# A nanobody against a Vibrio parahaemolyticus Arm DNA-binding domain

The target was the Arm DNA-binding domain-containing protein from Vibrio parahaemolyticus.

Target sequence: MTITERALKSKNNFPTDKPHQDLADGGGLLARFYKSGKISFCYRFRWQGKQAILTIGTYPQVSLKEAREVHREAKKMLARENEHPLLCTMEQA

Starting nanobody sequence: QVQLQESGGGLVQAGGSLRLSCAASGSISRALLSTWYRQAPGKQREWVATMFRDGKIYYASSVEGRFTLSRDNAKNTVYLQMNSLKPEDTAVYYCNLIGVRANYWGQGTQVTVSS

Co-folded model of the target and the binder:
Amino acid sequence: MTITERALKSKNNFPTDKPHQDLADGGGLLARFYKSGKISFCYRFRWQGKQAILTIGTYPQVSLKEAREVHREAKKMLARENEHPLLCTMEQA
Amino acid sequence: QVQLQESGGGLVQAGGSLRLSCAASGSISRALLSTWYRQAPGKQREWVATMFRDGKIYYASSVEGRFTLSRDNAKNTVYLQMNSLKPEDTAVYYCNLIGVRANYWGQGTQVTVSS
Repeated sequence: MTITERALKSKNNFPTDKPHQDLADGGGLLARFYKSGKISFCYRFRWQGKQAILTIGTYPQVSLKEAREVHREAKKMLARENEHPLLCTMEQA
Repeated sequence: QVQLQESGGGLVQAGGSLRLSCAASGSISRALLSTWYRQAPGKQREWVATMFRDGKIYYASSVEGRFTLSRDNAKNTVYLQMNSLKPEDTAVYYCNLIGVRANYWGQGTQVTVSS
């Protein structure tokens, strides 16, 4: 299941007992929907055996397309559990 | 369009320190990724360190504990403090900023570490 613009623009039913709810786009990219109505794009990954998460940016200032581009670059750099450092070579978009 | 200029490279003895600067011609406050890469002669470009917009910083295992990435938004400058330098750190170091709809590269600065 991937993130759609419709999902980002809608204020869906959100459980009031959770601080946020996540919608996955694959590869560790997710949209995090906060109780306040804020939507952040986050990258969840494993780093040195621990779960890590970082924030890419906030929708709509950062678009879905841009979040996917940043995720692609971050994944090249940070996919440490299974990837050789050579795969961190920077390629022009 | 933002232009990046690296500086601070040079020749240093093993065990020494250098601080690289990446000065931007415009605001870097919107940068989503601030990254240093390096490339030694005859080798592929290697990732060194990245700062994300939320301030989290990740380092390649080869430099962790020795290098420190930092950023000064007021000066539109990204820094790489390099301590305990080794001959294997010899390379051209490149600054890269990825922002909204933009991907900027510097021209590189040479770092040479003698034994």

Nothing was tested at the bench: all structures and changes in binding described here were computed.

## CDR1, CDR2 and the target's strands

The first mutant, p.Ser34Met (numbered sequentially along the chain), changed a CDR1 serine that had no lasting contact with the target. Computed binding stayed about level. Methionine made no stable contact either, which probably explained the indifference. Only mutants that scored above the best design so far were carried forward, so the starting sequence remained the reference.

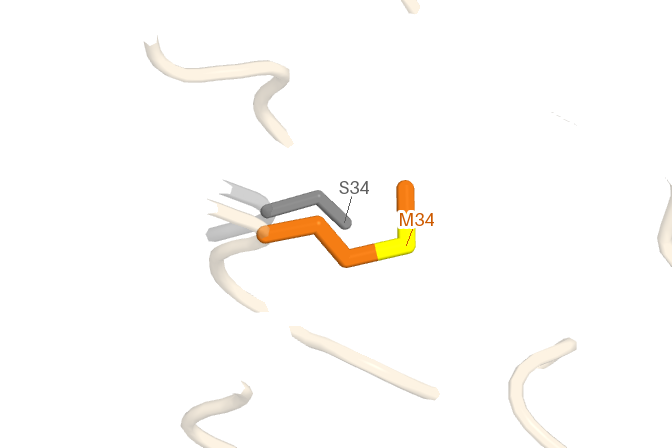
Binder mutation p.Ser34Met, with no target residue near enough to draw; close-ups show the old side chain in gray, the new in orange and target residues in blue. Here and below, any dashes link polar atoms that lie close in one sampled model; a bond that most other predictions lack is treated as absent in the text.

In CDR2, p.Arg53Phe replaced an arginine that only grazed target Ile56, Gln61 and Val62. The result was a large predicted loss. The mutant could not be placed reliably on the target, and the arginine's slight contacts did not explain why.

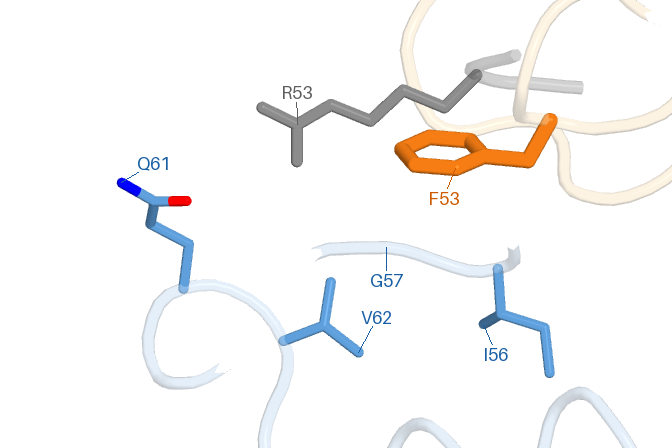
Binder mutation p.Arg53Phe beside target Ile56, Gly57, Gln61 and Val62.

Next came p.Leu32Phe/p.Tyr58Met/p.Asn103Gly. Leu32 had rested against target Val70, Tyr58 had covered target Phe45, Trp47, Leu54 and Leu78, and Asn103 had lacked a regular partner. Computed binding went down sharply, and no dependable complex emerged. Removing a ring from that hydrophobic patch was a plausible cause, though the three mutations could not be separated.

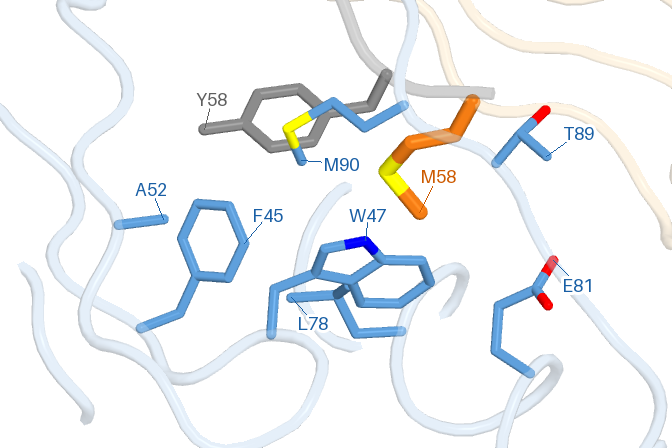
Binder mutation p.Tyr58Met with target Phe45, Trp47, Ala52, Leu78, Glu81, Thr89 and Met90.

The mutant p.Leu32Glu/p.Leu33Arg/p.Asp54Glu altered two leucines lying against target Val70 and an aspartate that hydrogen-bonded to the backbone of target Thr55. It came out far behind in the prediction, with its binding mode unresolved. Charges may have been costly beside a nonpolar valine, and the longer acid may have overshot the backbone.

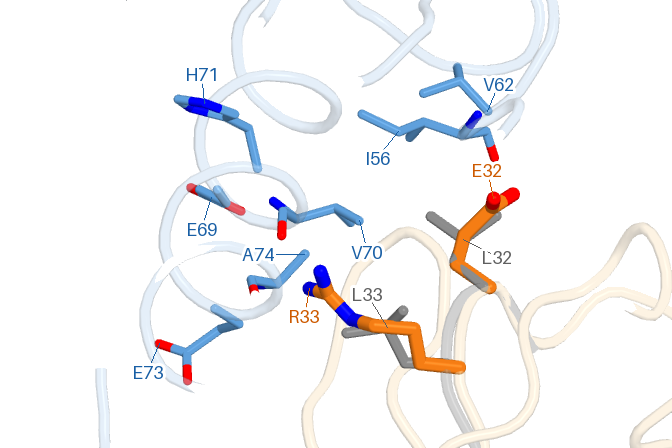
Binder mutations p.Leu33Arg and p.Leu32Glu, overlaid on the earlier pose, near target Val70, Glu73 and Ala74.

With p.Arg30Asp, the charge was reversed at a CDR1 residue that had no persistent target contact. The prediction hardly moved. Asp30 brushed target Gln61, while binder Trp47 lost its contact with the target's own Trp47. Position 30 seemed too peripheral for its charge to matter much.

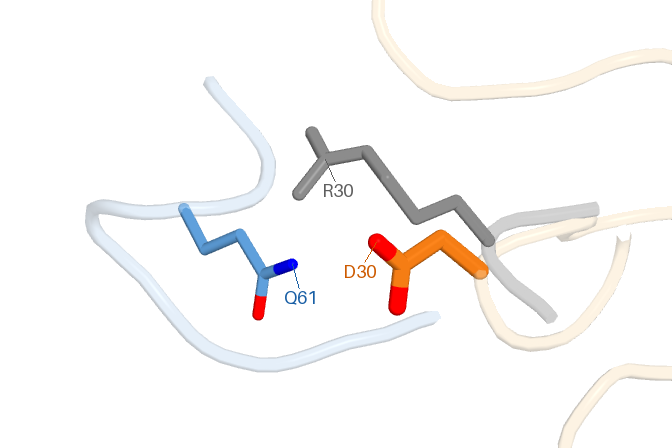
Binder mutation p.Arg30Asp beside target Gln61.

In p.Phe52Trp/p.Tyr59Pro/p.Arg101Val, the original Phe52 had sat against target Leu54 and Ala74, while Tyr59 and Arg101 had only skimmed target Trp47 and Glu66, respectively. The mutant scored far below the starting design and found no convincing placement. Tryptophan may have crowded its site, or proline may have distorted the binder's strand by removing a backbone hydrogen-bond donor.

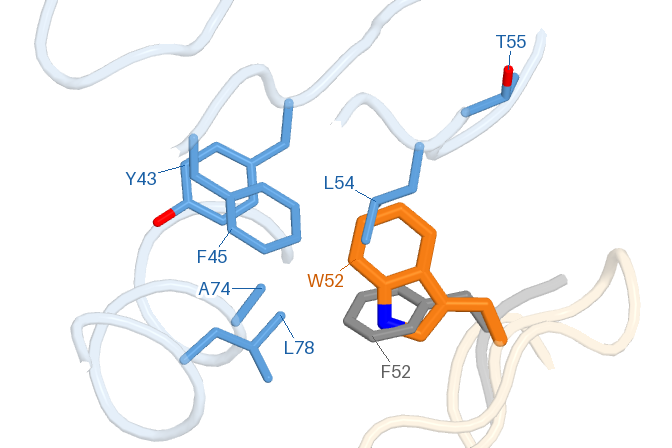
Binder mutation p.Phe52Trp, overlaid on the earlier pose, among target Phe45, Leu54, Ala74 and Leu78.

The combination p.Arg30Gln/p.Thr35Val/p.Tyr58Phe changed the unengaged Arg30, the threonine touching target Met77 and the tyrosine over the hydrophobic patch. There was no clear predicted gain or loss. Gln30 hydrogen-bonded to target Gln61, and Val35 and Phe58 kept their predecessors' partners, probably because both preserved the original shape.

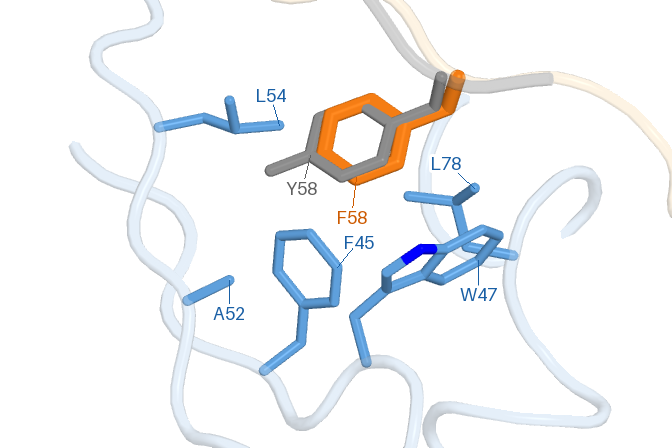
Binder mutation p.Tyr58Phe against target Phe45, Trp47, Ala52, Leu54 and Leu78.

## CDR3 and the target's helical face

The mutant p.Leu32Tyr/p.Ile98Tyr/p.Asn103His put rings at three positions. Leu32 had touched target Val70, Ile98 had touched target Glu73, and Asn103 had held no consistent contact. Computed binding went up, and this became the best design so far. Tyr32 spanned target Ile56 and Val70, Tyr98 lay across Val70 and Glu73, and His103 hydrogen-bonded to Glu73. Binder Leu33 also moved from Val70 toward Glu73 and Met77, and binder Lys56 added contact with target Ile53. Broad rings with polar edges plausibly suited a helix that mixed nonpolar and acidic residues, but no single mutation could be credited.

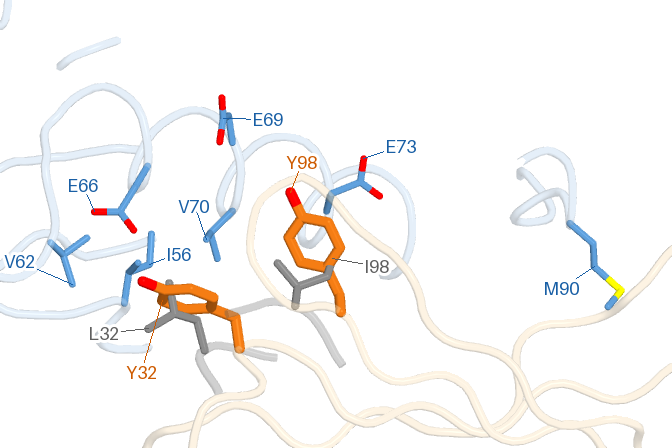
Binder mutations p.Leu32Tyr and p.Ile98Tyr around target Ile56, Glu66, Val70 and Glu73.

On this new background, p.Tyr58Phe removed only the hydroxyl from a ring contacting target Phe45, Trp47, Ala52 and Leu78. It scored about even, and tyrosine stayed. Phe58 occupied much the same patch, trading Leu78 for Leu54, which suggested that the hydroxyl contributed little.

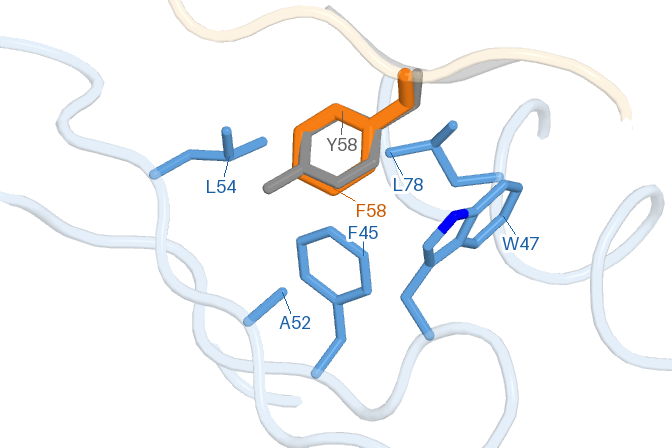
Binder mutation p.Tyr58Phe beside target Phe45, Trp47, Ala52, Leu54 and Leu78.

In p.Leu33Ala/p.Thr35Ile/p.Tyr58Glu, the outgoing leucine had met target Glu73, Ala74 and Met77, the threonine had met Met77, and the tyrosine had covered the hydrophobic patch. A large predicted loss followed, without a trustworthy model of the complex. Alanine probably left a gap against the helix, and glutamate would have brought a charge onto nonpolar surface. Either could have contributed.

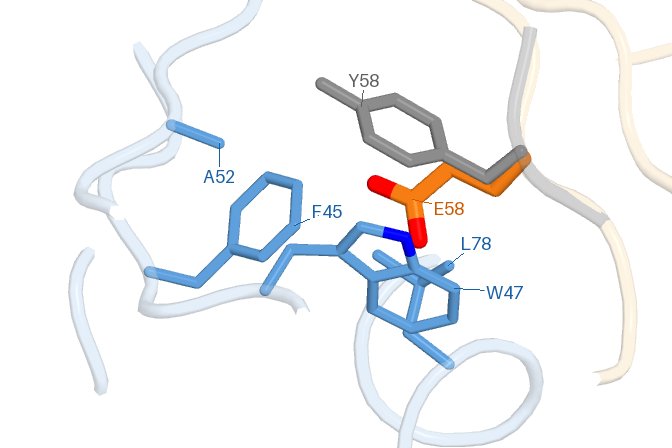
Binder mutation p.Tyr58Glu, overlaid on the earlier pose, facing target Phe45, Trp47, Ala52 and Leu78.

## CDR2 along the target's backbone

The mutation p.Lys56Asn shortened a residue that hydrogen-bonded to the backbone of target Ile53 and lay along Ile53 and Leu54. Computed binding fell steeply. Asn56 kept only the Leu54 contact, and the distant bond from binder His103 to target Glu73 also disappeared. Asparagine apparently could not reproduce lysine's combination of a long hydrocarbon stem and a positively charged donor tip.

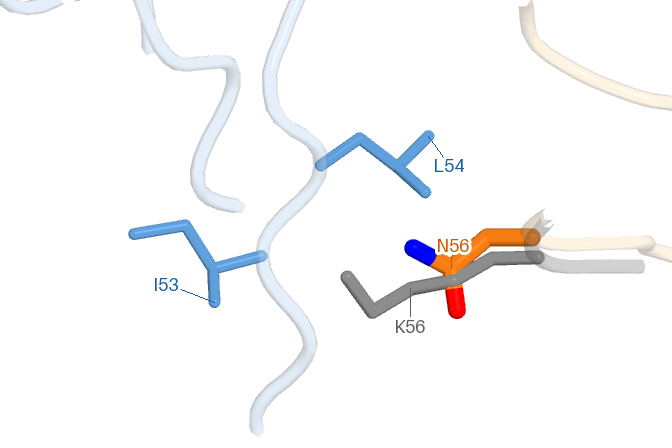
Binder mutation p.Lys56Asn beside target Ile53 and Leu54.

For p.Thr35Pro/p.Phe52Tyr/p.Tyr58Phe, the earlier contacts were Thr35 with target Met77, Phe52 with target Leu54, Ala74 and Leu78, and Tyr58 with the adjoining patch. The mutant finished far behind in the prediction. All three new residues kept those partners, but binder Tyr32 left target Ile56 and His103 lost its hydrogen bond. Since p.Tyr58Phe alone had been neutral, the likelier causes were proline straining a strand or a hydroxyl buried at position 52.

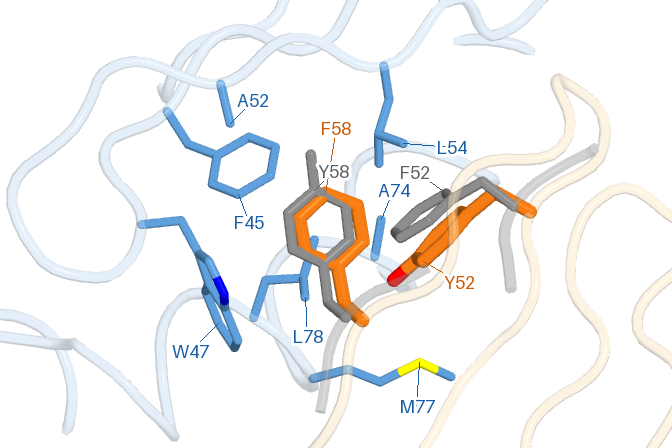
Binder mutations p.Tyr58Phe and p.Phe52Tyr among target Phe45, Trp47, Leu54, Ala74 and Leu78.

With p.Arg53His, an arginine now making only glancing contact with target Val62 gave way to a small ring. This scored below the best design so far. His53 lightly met target Thr55, Ile56 and Gly57, and the nanobody shifted: Tyr32 lost target Ile56, and Leu33 slid from target Glu73 and Met77 back to Val70. Together with the phenylalanine result, this suggested that the flexible arginine accommodated the pose better than a rigid ring.

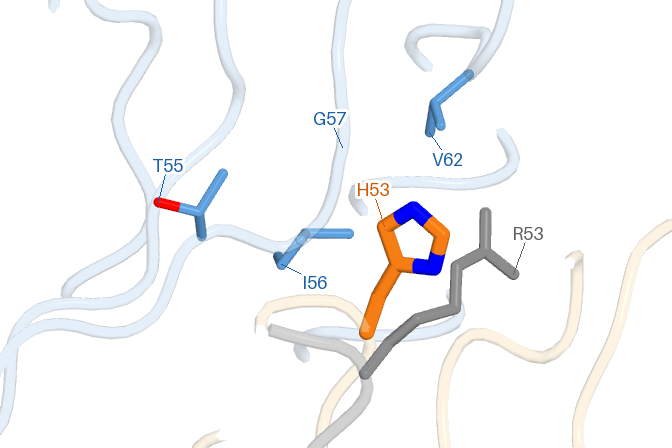
Binder mutation p.Arg53His near target Thr55, Ile56, Gly57 and Val62.

Its neighbour was changed in p.Asp54Thr, which replaced the aspartate bonded to the backbone of target Thr55. The outcome was a predicted loss. Thr54 only brushed target Leu54 and Thr55, and binder Lys56 no longer leaned against target Ile53. Aspartate's short carboxylate probably had the reach and geometry that the backbone bond required.

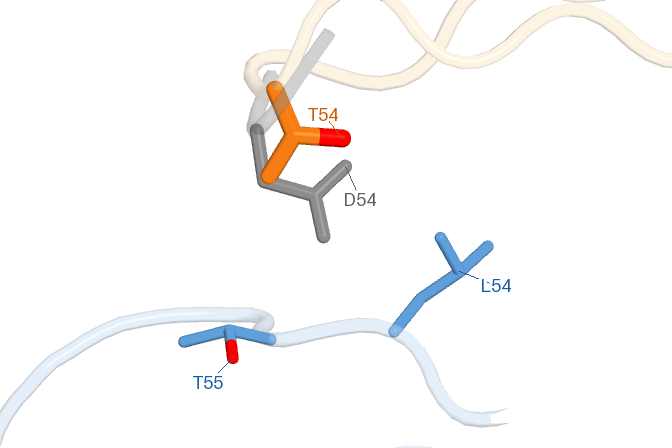
Binder mutation p.Asp54Thr beside target Leu54 and Thr55.

The mutant p.Phe52Leu/p.Asp54Gly/p.His103Phe exchanged the ring against target Leu54, Ala74 and Leu78, along with the residues hydrogen-bonded to target Thr55 and Glu73. Computed binding dropped a long way, and the complex could not be modelled with confidence. Neither glycine nor phenylalanine could supply the original side-chain bonds, and leucine offered less surface, so several losses may have added up.

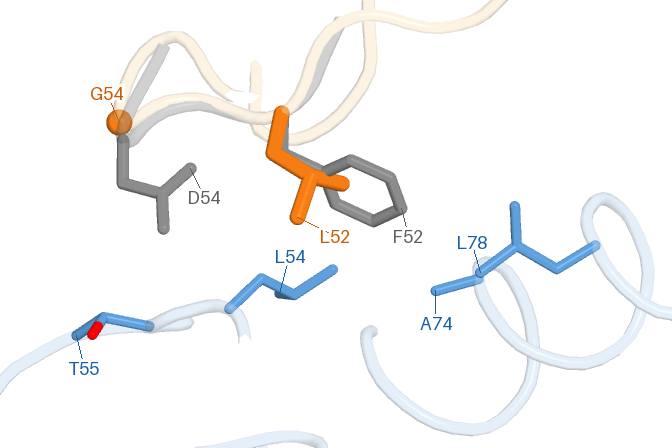
Binder mutations p.Phe52Leu and p.Asp54Gly, overlaid on the earlier pose, with target Leu54, Thr55, Ala74 and Leu78.

In p.Lys56Glu, an acid replaced the lysine that lay along target Ile53 and Leu54 and bonded to the Ile53 backbone. The predicted loss was large, and no reliable orientation was found. A carboxylate cannot donate a hydrogen bond to a backbone carbonyl. As neutral asparagine had also fared badly, losing lysine probably mattered beyond any cost of the negative charge.

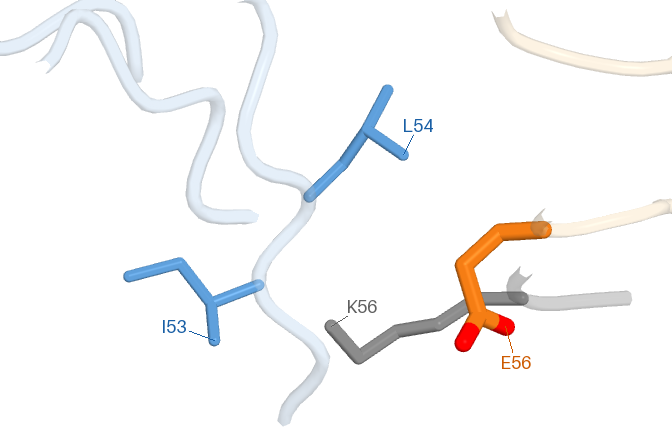
Binder mutation p.Lys56Glu beside target Ile53 and Leu54.

## CDR1 across the helix

The mutations p.Tyr32Phe/p.Thr35Ser/p.Tyr98Arg affected Tyr32 on target Ile56 and Val70, Thr35 on Met77, and Tyr98 on Val70 and Glu73. Together they scored far below the best design so far. Phe32 touched target Val62 and Val70, and Ser35 scarcely reached Met77. Arg98 formed a salt bridge with Glu73 but gave up Val70, while binder His103 lost its bond to Glu73. An exposed salt bridge apparently did not repay the combined losses.

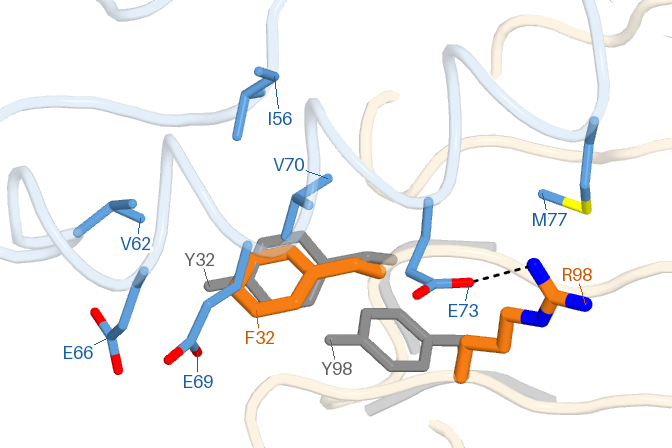
Binder mutations p.Tyr32Phe and p.Tyr98Arg near target Ile56, Val62, Val70 and Glu73.

The mutation p.Leu33Phe enlarged the residue resting against target Glu73, Ala74 and Met77. It came out ahead in the prediction and became the best design so far. Phe33 kept those partners and added target Val70, while binder Tyr32 reached target Glu66 and Tyr58 regained target Leu54. Binder Arg101 also no longer sat close to the like-charged target Lys65. The ring probably covered a stretch of helix that leucine could span only in part.

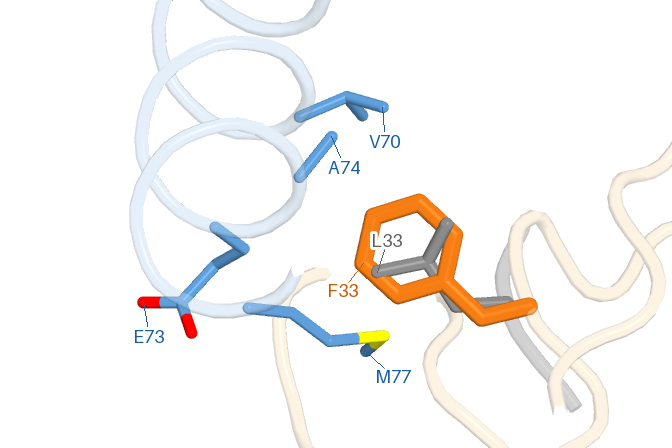
Binder mutation p.Leu33Phe against target Val70, Glu73, Ala74 and Met77.

In p.Tyr32Phe/p.Phe52Pro/p.Tyr58Arg, three aromatic residues changed. Tyr32 had touched target Ile56, Glu66 and Val70 and hydrogen-bonded to Glu66; Phe52 had met target Leu54 and Leu78; and Tyr58 had met target Phe45, Trp47 and Leu54. Computed binding went down heavily, leaving no credible placement. Losing two rings from the hydrophobic patch, along with the hydroxyl at position 32, was the likely explanation, though each share was unknown.

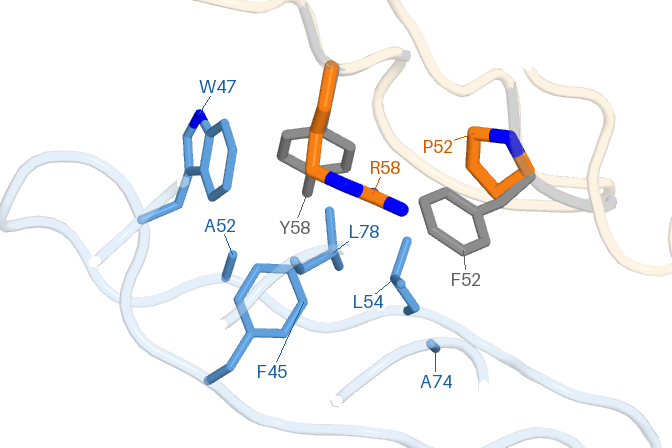
Binder mutations p.Tyr58Arg and p.Phe52Pro, overlaid on the earlier pose, near target Phe45, Trp47, Leu54 and Leu78.

## What the predictions favored

The best design overall carried p.Leu32Tyr/p.Leu33Phe/p.Ile98Tyr/p.Asn103His. It scored far above the starting nanobody in predicted binding, with moderate confidence in the modelled interface.

Final nanobody sequence: QVQLQESGGGLVQAGGSLRLSCAASGSISRAYFSTWYRQAPGKQREWVATMFRDGKIYYASSVEGRFTLSRDNAKNTVYLQMNSLKPEDTAVYYCNLYGVRAHYWGQGTQVTVSS

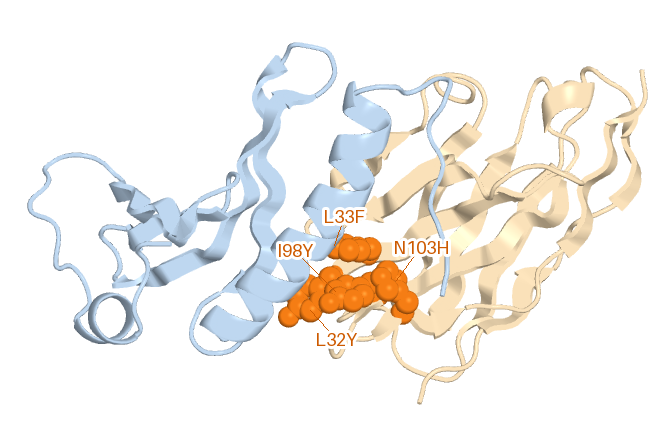
The whole final complex, with the target in pale blue, the binder in pale orange and side chains differing from the start as orange spheres.

On the target's helical face, from Glu66 to Met77, the predictions favored broad aromatic side chains: binder Tyr32, Phe33 and Tyr98 around Val70, with Tyr32 bonding to Glu66 and His103 to Glu73. Only Phe33 had its predicted benefit isolated.

Over target Phe45, Trp47, Leu54 and Leu78, they favored phenylalanine at binder position 52 and tyrosine or phenylalanine at 58. Every mutant lacking either was far behind, although each carried other mutations. Binder Trp47 and Thr50 adjoined these rings at target Met77, and Ser61 and Glu64 bonded to target Glu81 and Gln48, but none of those four was varied.

The clearest single-mutation evidence favored keeping binder Asp54 and Lys56, which bonded to the target backbone at Thr55 and Ile53, and Arg53 despite its sparse contacts. Binder positions 30 and 34 appeared tolerant. The predictions argued against rings at 53 and, less directly, against prolines in the binder's strands, charges on the nonpolar surfaces and smaller side chains facing the helix.